Mutating a minibinder against the spore protease YyaC

The binder covered a mostly helical surface of YyaC, a spore protease from Paenibacillus. A cluster of basic side chains lay at one end of the site, and a helix bearing exposed aliphatic residues ran out toward the other. All structures and binding outcomes here were computed, and none was measured.

Target sequence: MAGSRDCRNGGGPLKTRKEIEALSRQLEVLLPADASKVAFLCIGTDRSTGDSLGPLVGRYLKRRGVPNVIGTLHDPCHAVNLQECLDSLHGKFVIAIDSCLGRSESIGRIDIKEGPLQPGAGVNKELPAAGDVHIKGIVNEGGYMGFFVLQSTRLALVDDMATAIGRAICLALKRKRISALTEVASGIEGRQASEQSNRSTRSH

Starting binder, 82 residues: MFFGDDDDFEFDFEEDAELIFKLYKIYKKAGPLLSHEEREKIKKMFIDDFGFDDDDFNELMSIDEDDFFDFMEKFYEKKKNQ

Co-folded model of the target and the binder:
Amino acid sequence: MAGSRDCRNGGGPLKTRKEIEALSRQLEVLLPADASKVAFLCIGTDRSTGDSLGPLVGRYLKRRGVPNVIGTLHDPCHAVNLQECLDSLHGKFVIAIDSCLGRSESIGRIDIKEGPLQPGAGVNKELPAAGDVHIKGIVNEGGYMGFFVLQSTRLALVDDMATAIGRAICLALKRKRISALTEVASGIEGRQASEQSNRSTRSH
Amino acid sequence: MFFGDDDDFEFDFEEDAELIFKLYKIYKKAGPLLSHEEREKIKKMFIDDFGFDDDDFNELMSIDEDDFFDFMEKFYEKKKNQ
Repeated sequence: MAGSRDCRNGGGPLKTRKEIEALSRQLEVLLPADASKVAFLCIGTDRSTGDSLGPLVGRYLKRRGVPNVIGTLHDPCHAVNLQECLDSLHGKFVIAIDSCLGRSESIGRIDIKEGPLQPGAGVNKELPAAGDVHIKGIVNEGGYMGFFVLQSTRLALVDDMATAIGRAICLALKRKRISALTEVASGIEGRQASEQSNRSTRSH
Repeated sequence: MFFGDDDDFEFDFEEDAELIFKLYKIYKKAGPLLSHEEREKIKKMFIDDFGFDDDDFNELMSIDEDDFFDFMEKFYEKKKNQ
């Protein structure tokens, strides 16, 4: 088994600047115009490496000063408290983040989609749907031995994926704030041009 | 300040330069028409999101677009050595 940089090049996580930019742009178009309403629900625990993606993203975002983050290594969002976490986010635009299992060729892939995720779908639990948008990281191959697979998942992979997700989120939030300022500037120019065009007599 | 490692600094700086340029153009083009509150909001973005101090912001706003790359190289070297 090659555990070298060659394995990373052949099927490693999304770590290039261009790949992170692509994730950022996907997320940006899904964000509401008012980024202050955005919250991040980072689902998982550090009880297995494969379940730690959400908490690692949450830790990253908190360290970067991102507001409205629930779910970190020290204060995880998990099955027992998920409903309480969701209730605390009432009125927010929620981006849910969780790991999942998938095909071996998809390991390291990060998917961003509209709509909620179903936490615990692979473990036969009825948990509330979470999020207006969700981000899933495929951390290992799926199968009926999923809980063993999560324990054996490479932490370095999960950490690299969490960094990529965190970087993409920070970029998307910055871009969204700039877009809002661009709209304000365009509105001001429109009012000024309209006032000049319509009436000098009206403005006096 | 050094959140993460040197790789985070390099990544952020490359991505931030494009965003700084966009925000610089907004401020220069619409600046006289912006309210005080709007001007302070933009300045706060430079400080909070991009790590400017007051001198960095004032210098950036004093240059023409043609000097932007030279400014960013100087700013990068300043932040790299902090």

The binder's first helix spanned the site, with its acidic end against the target's Arg17, Arg64 and Arg167 and its far end at the target's Ile188. Its second helix met the target between Lys174 and Leu181. Each trial mutated the best design so far, and mutations were carried forward only where stated.

1. Isoleucine went in place of Leu33 and valine in place of Ile42, which had rested on the target's Ile188 and Leu181 respectively. Compared with the starting design, the variant showed essentially no change in predicted affinity. Both contacts survived, and Ile33 also reached the target's Glu189 and Gln192, to no evident benefit.

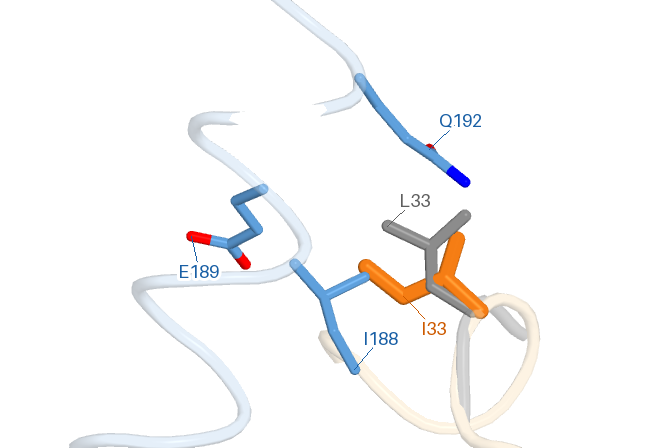
Isoleucine in place of Leu33, with the old side chain gray, the new one orange, and the target's Ile188, Glu189 and Gln192 blue. These views use one predicted model apiece and draw its polar contacts as dashes; some don't hold up in repeat predictions, and the text doesn't count them.

2. Glutamate went in place of both Asp7, which had a backbone hydrogen bond to the target's Arg167, and Met45, which lay against the target's Arg177 and Ile178. This binder was predicted to stick about as well as the starting design. Glu7 kept the hydrogen bond, while Glu45 paired with Arg177 and touched the target's Ile178 and Leu181. The salt bridge may have offset the loss of a greasier side chain.

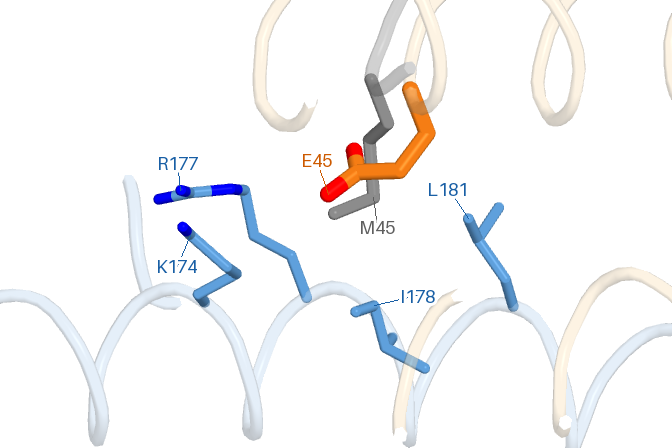
Glutamate in place of Met45, with the target's Lys174, Arg177, Ile178 and Leu181.

3. This trial put methionine in place of Leu19, which sat on the target's Lys174 and Ile178, and glutamate in place of Leu34, which grazed the target's Ile188. Modelled engagement of the target waned. Met19 kept both partners, but Glu34 lay near the target's Glu195, and the binder shifted, losing polar bonds to the target's Arg167. Charge repulsion plausibly contributed, though neither mutation was tested alone.

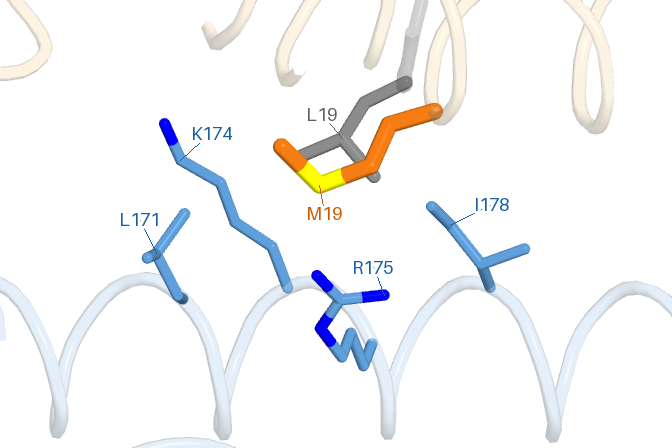
Methionine in place of Leu19, with the target's Leu171, Lys174, Arg175 and Ile178.

4. Leucine went in place of Ile26, which touched the target's Thr182, and phenylalanine in place of Ala30, which scarcely reached the target's Ala185. Relative to the starting design, the binder gained predicted affinity, and both mutations were kept. Leu26 added the target's Leu181, and Phe30 covered the target's Ala185 and Glu189. Together they probably buried more of that helix.

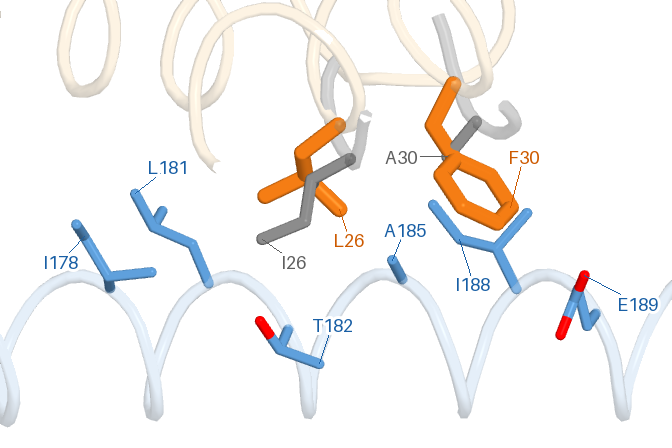
Leucine in place of Ile26 and phenylalanine in place of Ala30, with the target's Leu181, Thr182, Ala185 and Glu189.

5. Aspartate went in place of Phe11, which nestled among the target's Arg17, Ile20 and Arg167, and isoleucine in place of Leu23, which brushed the target's Ile178 and Leu181. The binder was predicted to stick far worse than the best design so far. It could not be placed reliably, so there were no new contacts to read. Losing the ring's packing was one possible cause.

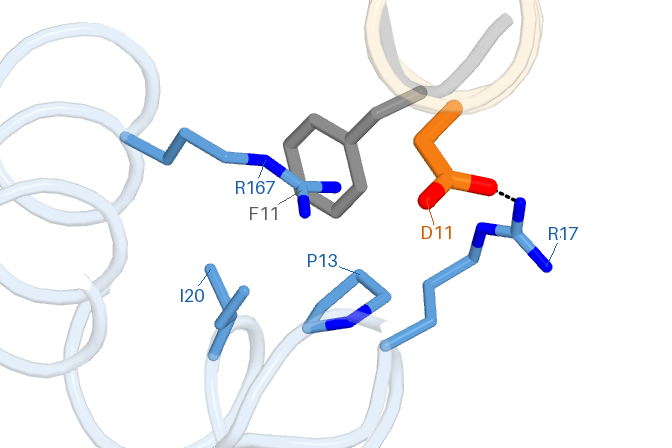
Aspartate in place of Phe11, with the target's Arg17, Ile20 and Arg167.

6. Next came glutamate in place of Asp12, which formed a salt bridge with the target's Arg64, and arginine in place of Phe50, which leaned on the target's Lys174. Computed engagement fell steeply. The model gave no trustworthy arrangement of the complex, but on chemical grounds an arginine beside that lysine seemed unfavorable.

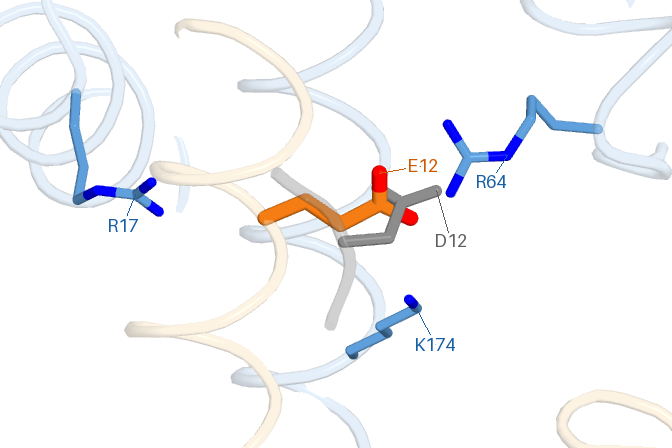
Glutamate in place of Asp12, with the variant laid onto the earlier design's pose beside the target's Arg17, Arg64 and Lys174.

7. Phenylalanine went in place of Leu34, a loop residue just reaching the target's Ile188, and tyrosine in place of Phe57, which had no lasting target contact from the third helix. Predicted affinity rose over the best design so far, and both mutations were carried forward. Phe34 settled on the target's Val184 and Ile188, while Tyr57 stayed off the interface. Added hydrophobic cover was the likelier explanation, although the tyrosine could have acted through the fold.

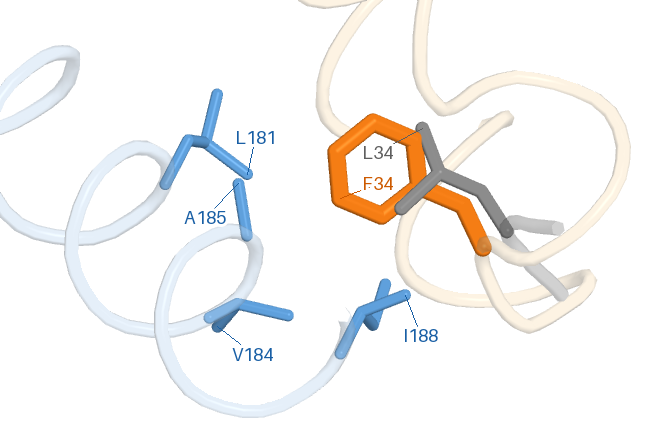
Phenylalanine in place of Leu34, with the target's Leu181, Val184, Ala185 and Ile188.

8. Leucine went in place of Glu15, which had touched the target's Arg17, Glu21 and Leu171, pairing with the arginine but sitting close to the other acid. This binder was predicted to stick better than the best design so far and replaced it. Leu15 fitted against the target's Arg17, Ile20, Arg167 and Leu171. Nonpolar packing and relief from repulsion apparently outweighed the lost salt bridge, the arginines offering hydrocarbon stems as well as charge.

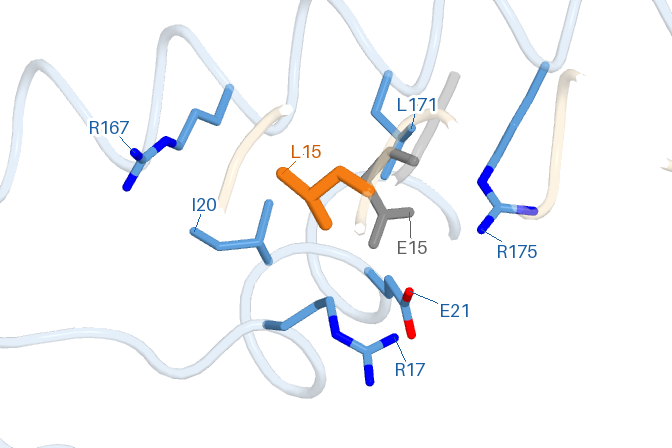
Leucine in place of Glu15, with the target's Arg17, Ile20, Glu21, Arg167 and Leu171.

9. Methionine went in place of Phe11, by then contacting the target's Thr16, Arg17, Ile20 and Arg167, and isoleucine in place of Leu26, which lay on the target's Leu181 and Thr182. Modelled engagement persisted about unchanged. Met11 retained the two arginines, while Ile26 only skimmed the target's Ile178 and Thr182. A long nonpolar chain seemed able to stand in for the ring.

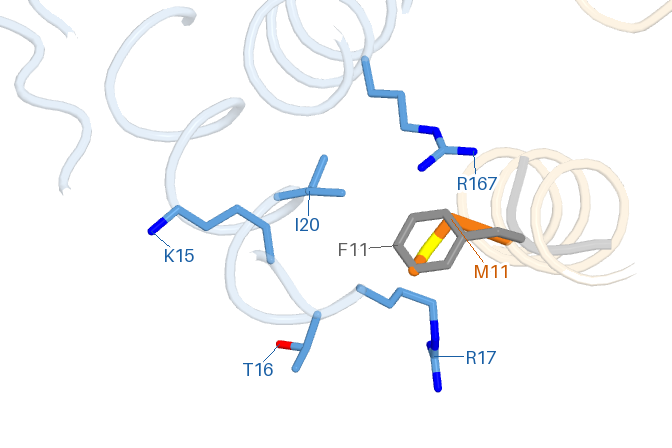
Methionine in place of Phe11, with the target's Thr16, Arg17, Ile20 and Arg167.

10. This trial put alanine in place of Phe11, the ring against the target's Arg17 and Ile20, and tyrosine in place of Leu26, over the target's Leu181 and Thr182. Against the best design so far, the variant showed a large loss of predicted affinity. The binder shifted, Ala11 hardly reached the target's Arg167, and Tyr26 lay on the target's Thr182 and Ala185. Lost bulk at position 11 would fit trials 5 and 9, but the tyrosine may have shared the blame.

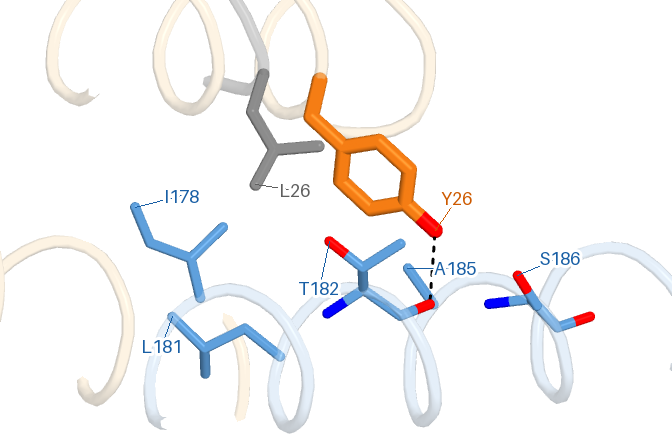
Tyrosine in place of Leu26, with the target's Leu181, Thr182 and Ala185.

11. Glutamine went in place of Asp12, by then paired with the target's Arg167, and tyrosine in place of Glu18, which sat near the target's Glu21. The binder was expected to stick worse than the best design so far. Gln12 hydrogen-bonded to the target's Arg64, Tyr18 found no steady partner, and the binder's Leu15 lost the target's Ile20 and Arg167. Losing the salt bridge and that packing perhaps cost more than removing a repulsion gained.

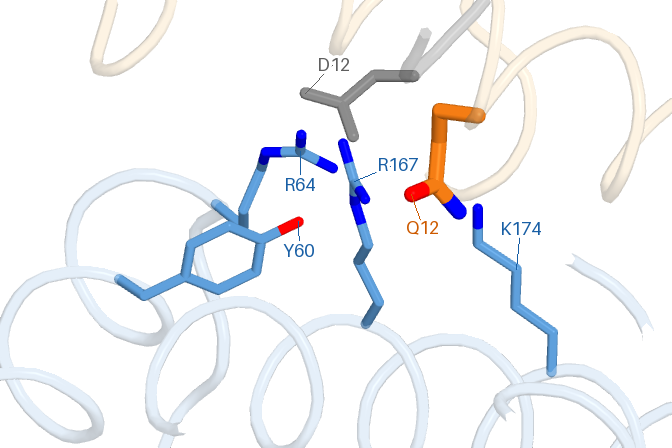
Glutamine in place of Asp12, with the target's Tyr60, Arg64 and Arg167.

12. Methionine went in place of Leu19, which lay among the target's Leu171, Lys174, Arg175 and Ile178, and proline in place of Glu38, which grazed the target's Val184. Computed engagement weakened. Met19 lost Arg175, the binder's Leu23 came off Ile178, and Pro38 made only glancing contact. Methionine may have fitted less well, consistent with trial 3, or proline may have disturbed the second helix.

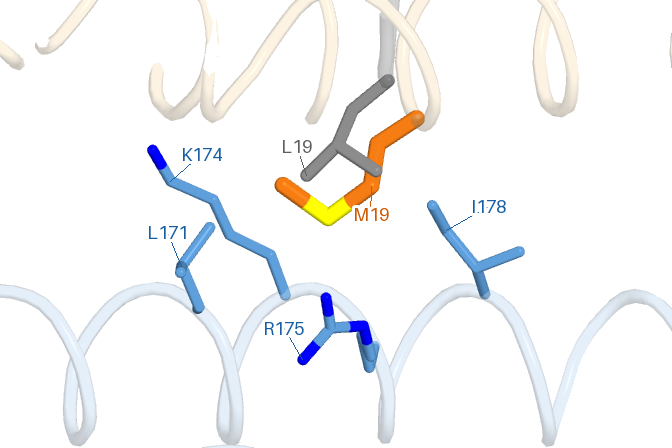
Methionine in place of Leu19, beside the target's Leu171, Lys174, Arg175 and Ile178.

13. Glutamine went in place of Phe50, whose ring rested on the target's Lys174. Predicted affinity dropped far below that of the best design so far. Gln50 scarcely met the lysine, and the binder's Asp49 lost its backbone hydrogen bond to it. The ring probably covered the lysine's stem and steadied this part of the second helix, which could also explain trial 6.

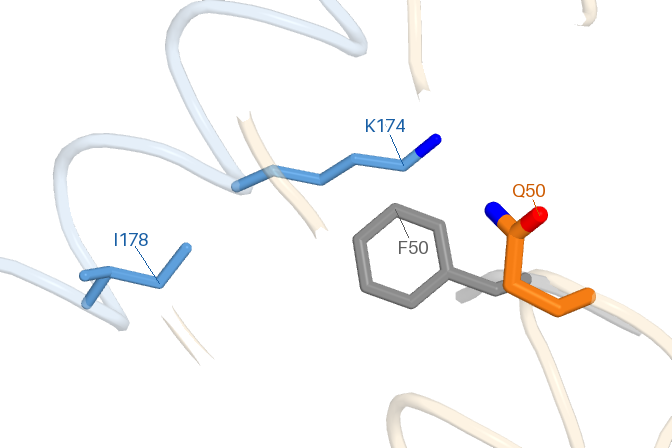
Glutamine in place of Phe50, with the target's Lys174 and Ile178.

14. Phenylalanine went in place of Asp5, which formed a salt bridge with the target's Arg63. The binder was predicted to stick about as well as the best design so far. Phe5 made no lasting target contact, suggesting that the bridge had contributed little.

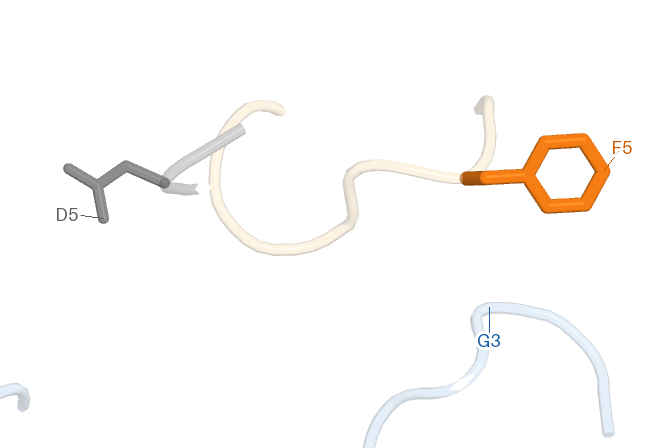
Phenylalanine in place of Asp5, with the old binder laid onto the new pose and the target's Gly3 drawn.

15. Aspartate went in place of Glu14, which lay against the target's Arg17 in a salt bridge, and tyrosine in place of Leu26, on the target's Leu181 and Thr182. Modelled engagement declined. Asp14 made only a backbone hydrogen bond to Arg17. Tyr26 kept leucine's partners, added the target's Ala185 and hydrogen-bonded to the Leu181 backbone, but the binder's Leu15 and Leu23 lost the target's Leu171 and Ile178 respectively. Either the shorter acid or the bulkier ring could have unsettled the helix.

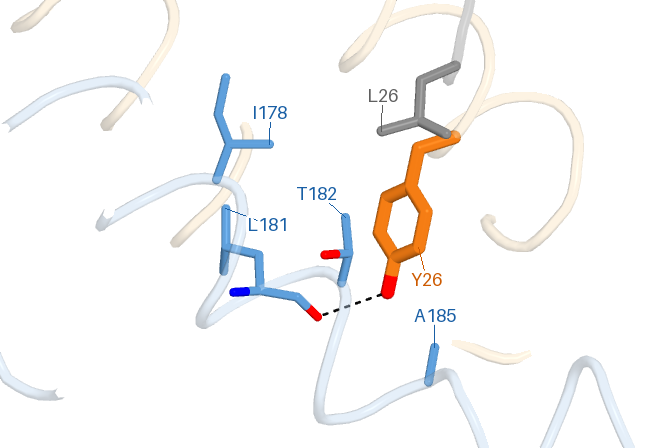
Tyrosine in place of Leu26, beside the target's Ile178, Leu181, Thr182 and Ala185.

16. Isoleucine alone went in place of Leu26, which contacted the target's Leu181 and Thr182. Compared with the best design so far, predicted affinity was essentially unchanged. Ile26 only brushed the target's Ile178 and Thr182, while the binder's Lys22 picked up Ile178. Since this reversal cost so little, Phe30 probably supplied most of the gain in trial 4.

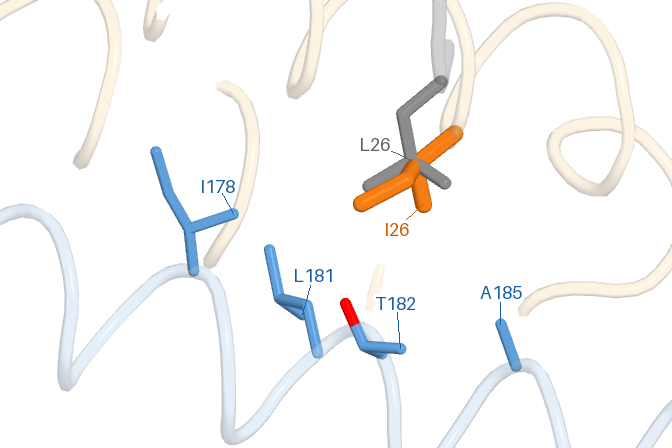
Isoleucine in place of Leu26, with the target's Ile178, Leu181, Thr182 and Ala185.

The best design overall came from trial 8 and carried Leu15, Leu26, Phe30, Phe34 and Tyr57. It was predicted to bind far better than the starting design, with a confidently modelled interface.

Final binder: MFFGDDDDFEFDFELDAELIFKLYKLYKKFGPLFSHEEREKIKKMFIDDFGFDDDDYNELMSIDEDDFFDFMEKFYEKKKNQ

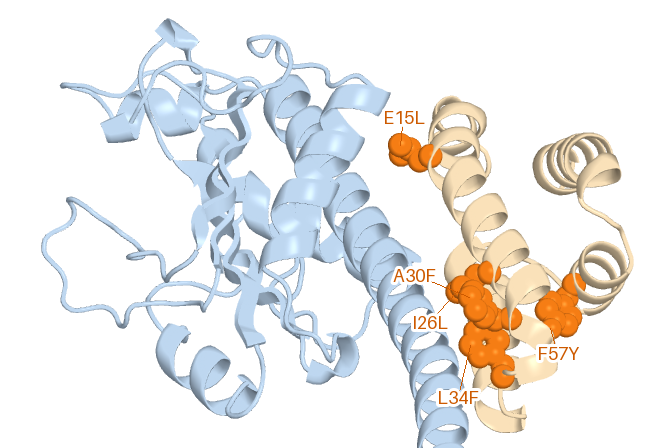
The final complex, with the target pale blue, the binder pale orange, and side chains that differ from the start as orange spheres.

The predictions favored nonpolar packing along this whole site, even among its basic residues. Near the target's Arg17, Ile20 and Arg167, that meant leucine at binder position 15 and phenylalanine or methionine at 11. Around the target's Lys174, they favored phenylalanine at 50 and, less certainly, leucine at 19. Toward the target's Val184, Ala185 and Ile188, the preferred designs had phenylalanines at 30 and 34, with either leucine or isoleucine at 26. The binder's Asp12 and Glu14 seemed worth keeping for their salt bridges, whereas its Asp5 was dispensable.

The clearest thing to avoid was a polar replacement for the binder's Phe50. The predictions also disfavored designs with alanine or aspartate at 11, tyrosine at 26 or glutamate at 34, though each of those was tried only alongside another mutation.